# Reading a Minibinder's Interface with a DinB Family Protein

The surface this binder covers is a stretch of helices and neighbouring loops on a DinB family protein from a Dehalococcoidia bacterium, where nonpolar side chains lie among charged ones. A 94-residue minibinder meets it mainly with three strands.

Target sequence: MLDLDTTRRWNDWANWRVFEVLKGTDGEPERALAAFQHILETEVTWLRRIVGHPEPNLPLWGEVSMGSCGVWLNESRELIAGLSDADLDRSISYRNSKGDSFTDSVGEVLGHTFLHSSQYRGEAAGLLAAAGHTVPDLDLIFWKRMRAAE

Starting binder: GYKFLILDLDEEELKILKEGDKEAILEKLMEKVKEQSKKMKINLSEENIEKIKEALKKEIEKMAKKVNEDSDLGAFLVEVDDNGEVKRVRGYVN

The two are predicted to dock like this:
Amino acid sequence: MLDLDTTRRWNDWANWRVFEVLKGTDGEPERALAAFQHILETEVTWLRRIVGHPEPNLPLWGEVSMGSCGVWLNESRELIAGLSDADLDRSISYRNSKGDSFTDSVGEVLGHTFLHSSQYRGEAAGLLAAAGHTVPDLDLIFWKRMRAAE
Amino acid sequence: GYKFLILDLDEEELKILKEGDKEAILEKLMEKVKEQSKKMKINLSEENIEKIKEALKKEIEKMAKKVNEDSDLGAFLVEVDDNGEVKRVRGYVN
């Protein structure tokens, strides 16, 4: 299992790379922007739950906007940077949008969040590629090799 | 849960922000607040509107410091509760 610092840095880089492509395409195709926005809405929702935000649940699959993606990307980065390895075993209790109650560890929630984000980045990248746009390699190992060369 | 008023800047509005005309951009953003609240069916009282305006003033100050000639995307996101009470305003500029 990757450590928290490596995984969050890779996740942030990968999100930024997709956002940069979408800025270059003016958010086209819209389905790719929607998939990317879903990543950010989900990341912020989970991170708000982790930090105890009183209203953590963002609307999912709402109106798409490049500008709102920028806002949420910055919030996701800010919130996750405040976490440490000491947080991973901490339990959080939260309610989903339907009002159901759950209790999970921060580590479990972050694991879900990173895997969910990777899944939807792949969807967005696939939609962008099908539309004829160049999308960089988002694999963690590629990113690690880039860091080693810098 | 929170509702979100998405205030995307067009090219002219982003130019106003770049020029540092904080009163002009605030006026444009308040027009968007009213449009978005109607779209989202959020009833905003006079008090709600004034609080949103004050929060936007503060966030405009931050974005005016970040925006530059190369910026080509700008937006503000106003978070309100079910009663229209503003909870947070955040901006983005590249």

Every structure here, and every gain, loss or tie, is computed rather than measured. Each step changes binder residues in the reference, the best design so far, and only an improvement is carried forward.

## Step 1

How would you rate Tyr2 to Val, Arg88 to Gln and Tyr92 to Glu together: helpful, harmful or neutral?

Prediction: Very harmful. In the reference, loop residue Tyr2 touches target Glu55, Arg88 pairs with target Glu75, and Tyr92 covers target Phe19, Gly70 and Val71. The variant cannot be placed reliably. A charge on that nonpolar patch may contribute, but no change is isolated.

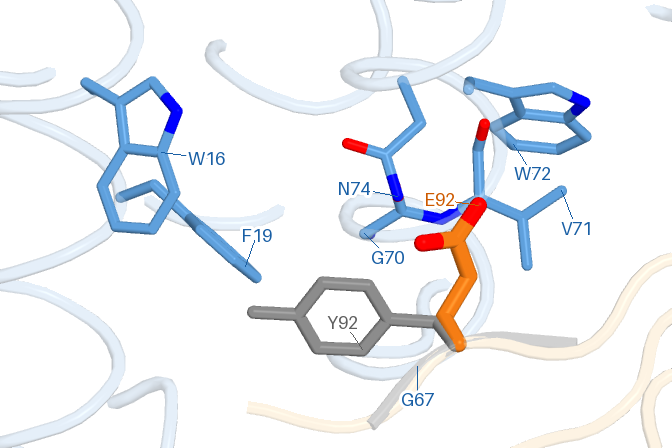
Tyr92 to Glu, overlaid on the earlier pose near target Phe19, Gly70 and Val71, with the old side chain gray, the new orange and target residues blue. In every panel, a dashed line is a polar contact in that particular model; only those that persist from model to model count as bonds in the text.

## Step 2

Suppose we introduce Leu73 to His. What happens to binding?

Prediction: It falls sharply. Leu73, on the second strand, rests against target Lys23 and Met66. With histidine the binder's position becomes uncertain, perhaps because a polar ring suits this greasy contact poorly.

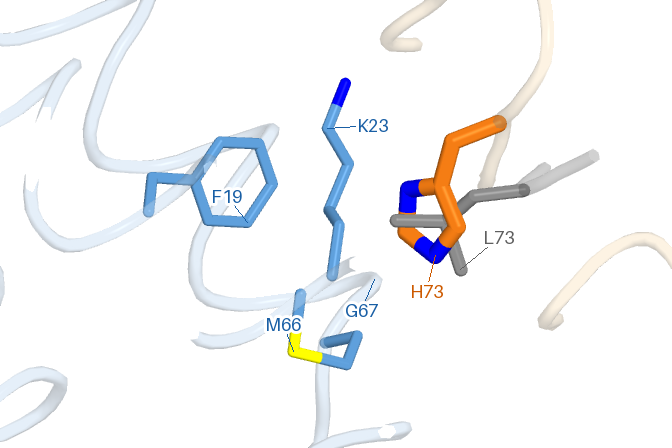
Leu73 to His beside target Phe19, Lys23 and Met66.

## Step 3

Can you tell how binding shifts, if at all, with Asp8 to Leu, Glu79 to Asp and Arg88 to Gln?

Prediction: It shifts far downward. Asp8 hydrogen-bonds to target Ser65, while Glu79 and Arg88 form salt bridges with target Arg48 and Glu75, respectively. Leucine's side chain cannot hydrogen-bond, but no dependable pose emerges, and the blame cannot be divided.

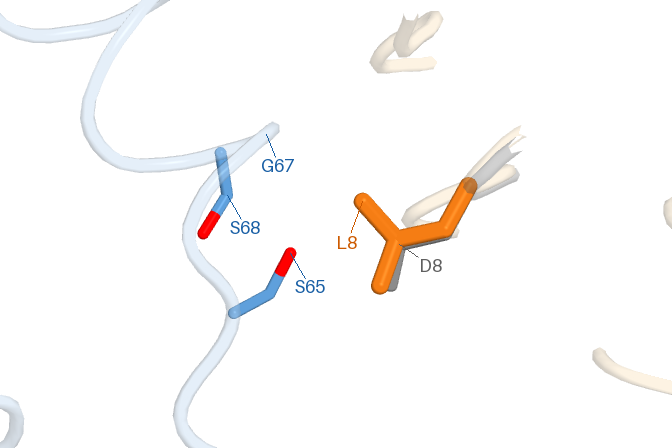
Asp8 to Leu, overlaid on the earlier pose near target Ser65, Gly67 and Ser68.

## Step 4

Is complex formation favoured or disfavoured by Tyr92 to Trp?

Prediction: Strongly disfavoured. Tyrosine on the third strand lies over target Phe19, Gly70 and Val71, whereas the tryptophan variant finds no convincing fit. The larger ring system may be too bulky here.

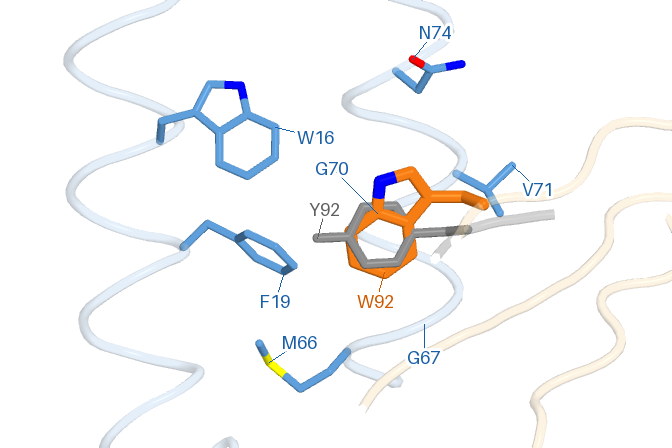
Tyr92 to Trp near target Phe19, Gly70 and Val71.

## Step 5

Do Phe4 to Tyr, Asp8 to Glu and Met63 to Ala cost us anything in binding?

Prediction: No, we gain binding. On the first strand, Tyr4 keeps phenylalanine's contacts with target Leu58 and Pro59, adds Trp72, and hydrogen-bonds to Arg48, presumably through its hydroxyl. The longer Glu8 trades target Ser65 for packing against Met66 and Gly67 and a hydrogen bond to the Gly67 backbone. Binder position 63, in a helix, has no lasting target contact either way.

The pose also shifts. Binder Ile6 reaches target Gly67 and Val71, Asp72 replaces Leu73 against target Lys23, and Tyr92 leaves target Phe19 and Gly70. No single change can claim the credit, and all three enter the new reference.

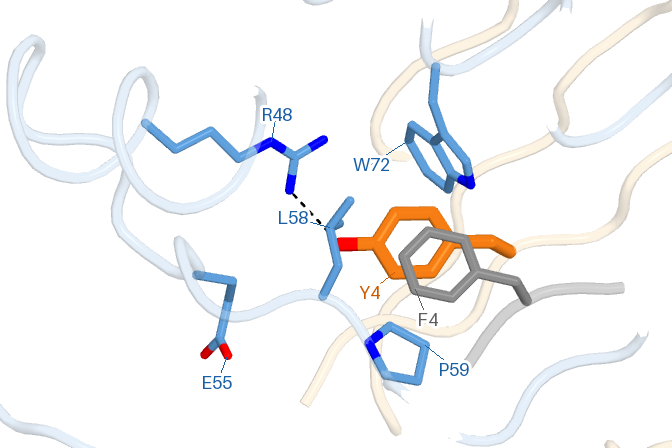
Phe4 to Tyr among target Arg48, Leu58, Pro59 and Trp72.

## Step 6

Would you expect Asp72 to Glu, Ala75 to His and Leu77 to Phe to loosen the binder's hold?

Prediction: Yes, greatly. These second-strand residues meet target Lys23, Gly67 and Val71, respectively, with Asp72 forming a salt bridge. Every replacement is larger, so crowding could explain why the variant has no trustworthy pose.

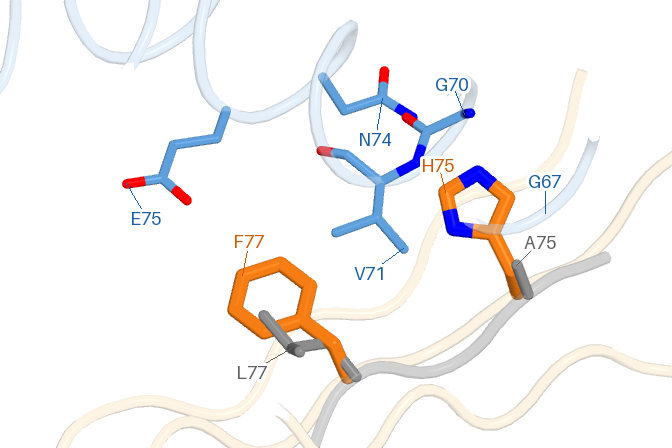
Ala75 to His and Leu77 to Phe near target Gly67, Gly70 and Val71.

## Step 7

Does Glu79 to Thr help, hurt or leave binding alone?

Prediction: It is roughly neutral, so the reference stands. This second-strand position loses its salt bridge to target Arg48, while binder Ile6 gains contact with target Ser68. The bridge appears dispensable.

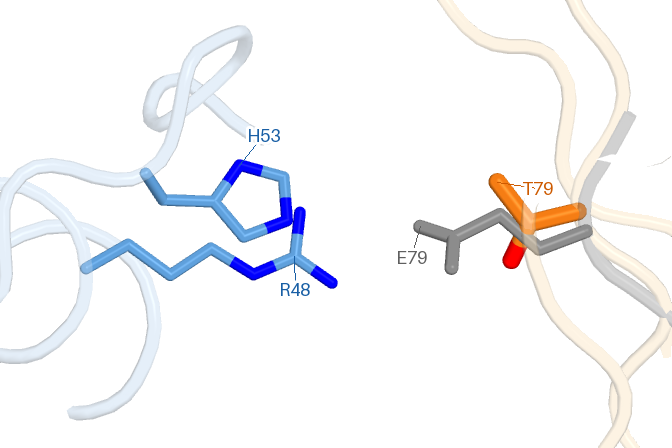
Glu79 to Thr near target Arg48 and His53.

## Step 8

If we introduce Tyr2 to Phe, Tyr4 to Leu and Glu8 to Arg, what happens to binding?

Prediction: It drops steeply. Tyr2 lies against target His53 and Glu55, and Tyr4 and Glu8 hydrogen-bond to target Arg48 and Gly67. Removing hydroxyls and reversing a charge plausibly disrupts this arrangement, though the variant's placement is too uncertain to confirm it.

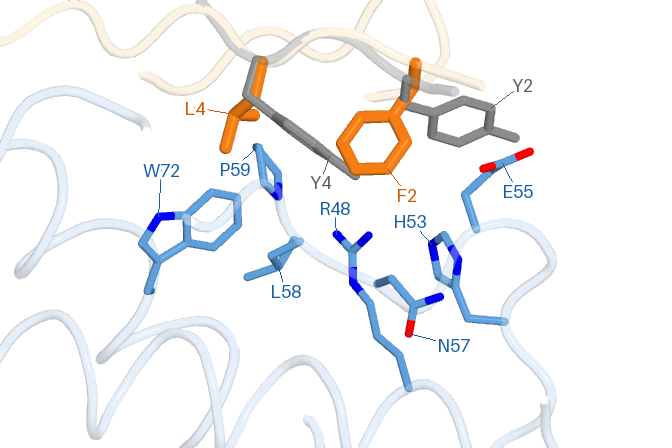
Tyr4 to Leu and Tyr2 to Phe, overlaid on the earlier pose near target Arg48, His53, Glu55 and Leu58.

## Step 9

How does binding shift, if at all, with Lys39 to Leu, Leu77 to Ala and Arg90 to Tyr?

Prediction: Downward. Helix residue Lys39 and strand residue Arg90 give up salt bridges to target Glu63 and Glu78. Ala77 still touches target Val71, but binder Ile6 no longer does. Tyr90 hydrogen-bonds to target Arg48 and leans on Val71 and Glu75, and binder Arg88 takes over the Glu78 bridge, apparently without making up the loss.

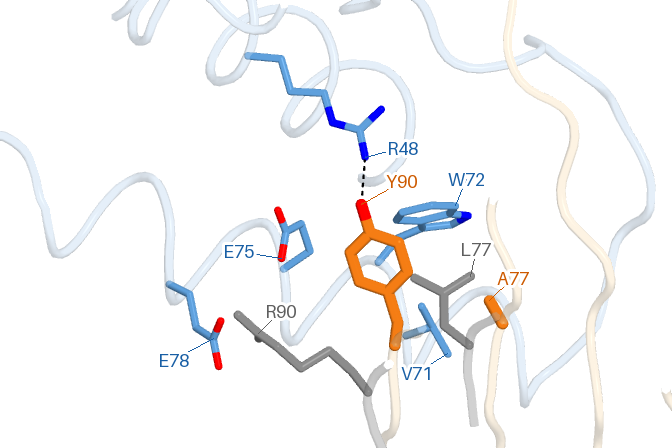
Arg90 to Tyr and Leu77 to Ala near target Arg48, Val71, Glu75 and Glu78.

## Step 10

Do Ile6 to Met, Leu77 to Ile and Arg88 to Phe favour or disfavour the complex?

Prediction: They disfavour it heavily. Ile6 and Leu77 both meet target Val71, and Arg88 pairs with target Glu75. The variant settles into no clear pose. Reshaped packing or the missing charge could be responsible.

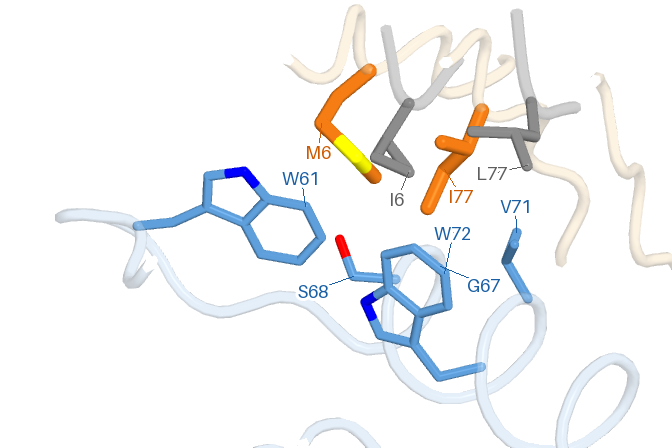
Ile6 to Met and Leu77 to Ile around target Gly67, Val71 and Trp72.

## Step 11

Is there any cost in binding from Glu8 to His, Leu73 to Ile and Leu77 to Met?

Prediction: Yes, a large one. His8 stays against target Met66 and Gly67 but lacks the backbone hydrogen bond. Ile73 keeps target Phe19 and adds Lys23 and Met66, while Met77 retains target Val71. The lost bond is a suspect, although this step does not isolate it.

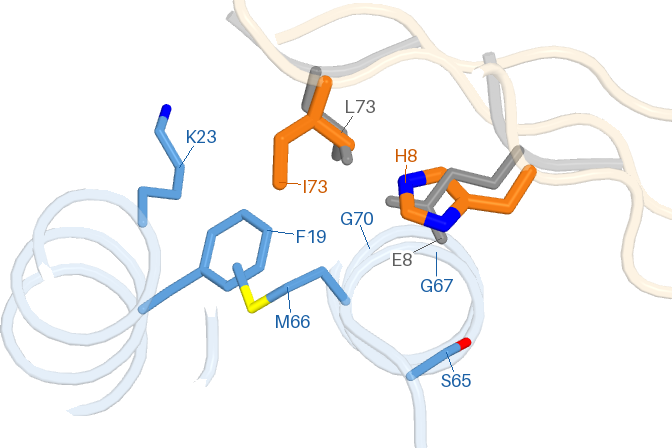
Leu73 to Ile and Glu8 to His near target Phe19, Lys23, Met66 and Gly67.

## Step 12

Should we expect Glu8 to Asp, Gln36 to Ile and Glu61 to Asp to loosen the hold?

Prediction: Yes, it loosens. Asp8 keeps the bond to target Gly67 and adds one to Ser65, but loses glutamate's packing. Binder Ile6 moves from target Gly67 and Val71 to Ser68. Binder helix positions 36 and 61 never steadily touch the target, so the shorter acid at position 8 seems the likelier cause.

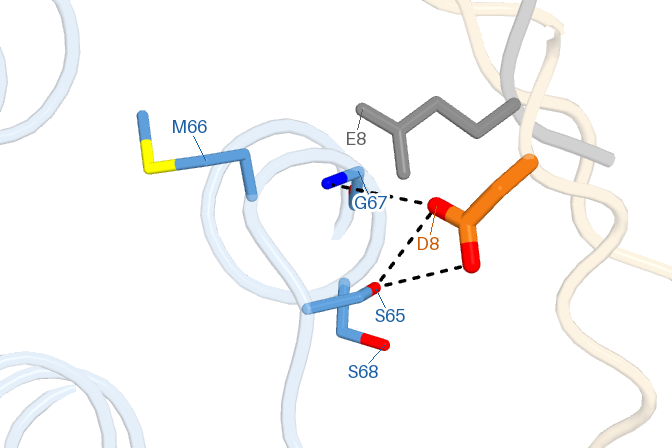
Glu8 to Asp beside target Ser65, Met66 and Gly67.

## Step 13

Would you rate Glu8 to Asp, Lys53 to Arg and Glu79 to Val as helpful, harmful or neutral?

Prediction: Severely harmful. Asp8 now bonds only to target Ser65, Val79 has no bridge to target Arg48, and binder Ile6 again leaves target Gly67 and Val71. Binder helix position 53 stays outside the interface. Several losses coincide, leaving the cause open.

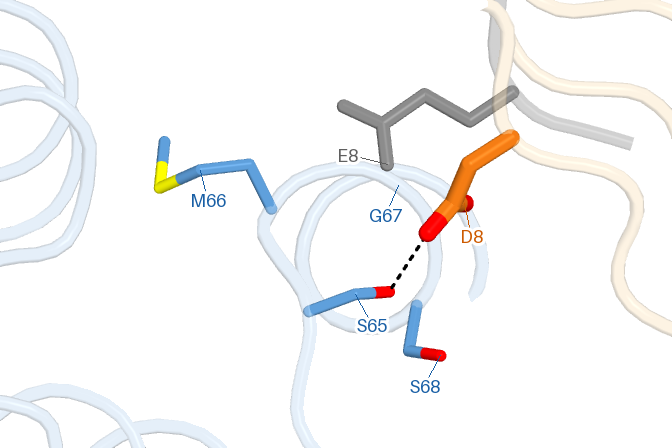
Glu8 to Asp near target Ser65, Gly67 and Ser68.

## Step 14

Say we introduce Tyr92 to Gln. What becomes of binding?

Prediction: It decreases greatly. Tyrosine touches target Val71 and Asn74, whereas glutamine hydrogen-bonds to Asn74 but abandons Val71. Binder Ile6 and Glu8 lose packing too, suggesting that the ring helps seat the whole sheet.

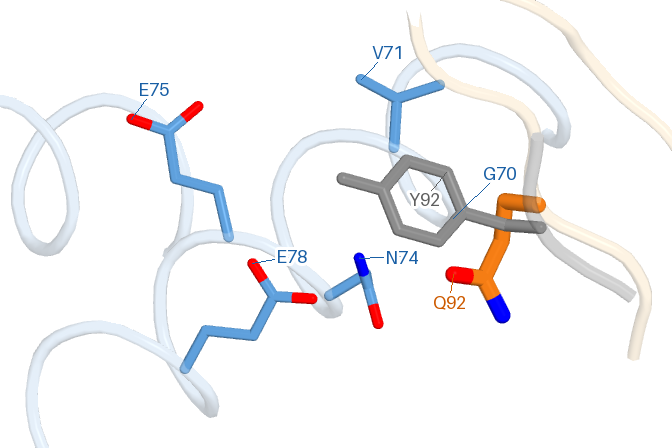
Tyr92 to Gln beside target Val71 and Asn74.

## Step 15

Which way, if any, does binding shift with Glu79 to Val alone?

Prediction: Far downward. The bridge to target Arg48 disappears and binder Ile6 picks up target Ser68, just as with the harmless threonine. The contacts therefore don't explain the difference. Perhaps this site needs a polar group.

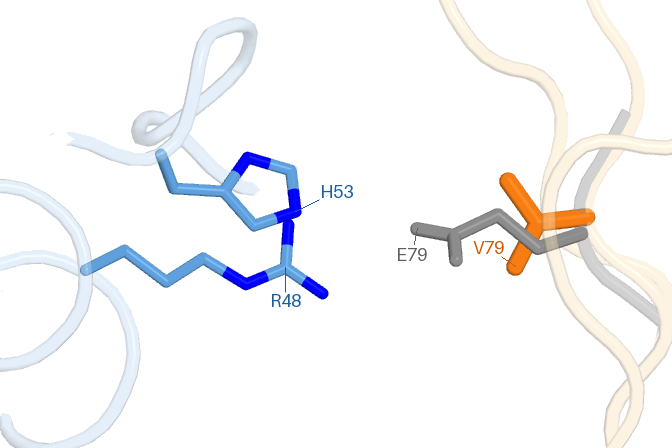
Glu79 to Val near target Arg48 and His53.

## Step 16

Is complex formation favoured or disfavoured by Leu73 to Phe?

Prediction: Favoured. Leucine touches only target Phe19, while phenylalanine also reaches Gly67 and Gly70. Glycines leave the helix surface open, which probably suits a flat, nonpolar ring. The change is kept.

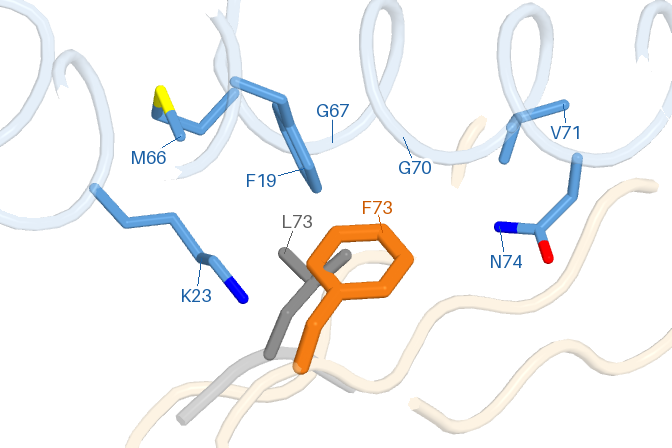
Leu73 to Phe near target Phe19, Gly67 and Gly70.

## What this target wants

The best design combines Phe4 to Tyr, Asp8 to Glu, Met63 to Ala and Leu73 to Phe, and is predicted to bind far better than the start.

Final binder: GYKYLILELDEEELKILKEGDKEAILEKLMEKVKEQSKKMKINLSEENIEKIKEALKKEIEKAAKKVNEDSDFGAFLVEVDDNGEVKRVRGYVN

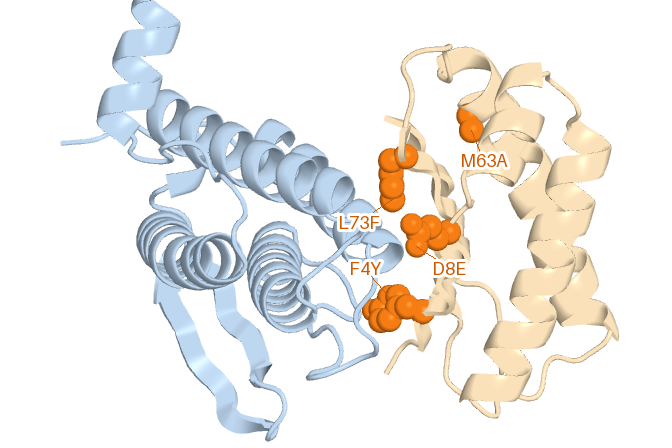
The final complex, with the target pale blue, the binder pale orange and side chains that differ from the start as orange spheres.

The predictions favour close nonpolar packing around target Gly67, Gly70 and Val71, supplied by binder Ile6, Phe73, Leu77 and Tyr92. Single changes give the clearest evidence: phenylalanine over leucine or histidine at position 73, and tyrosine over tryptophan or glutamine at 92.

Around that centre, they favour binder Tyr4 reaching target Arg48 and Glu8 reaching the target's Gly67 backbone, though this support comes from combined changes. Binder Lys39, Asp72, Arg88 and Arg90 complement the target's charges but are never tested alone. At binder position 79, glutamate or threonine serves, while valine is best avoided. The predictions also discourage enlarging several second-strand residues at once, or trading nonpolar packing for an extra hydrogen bond.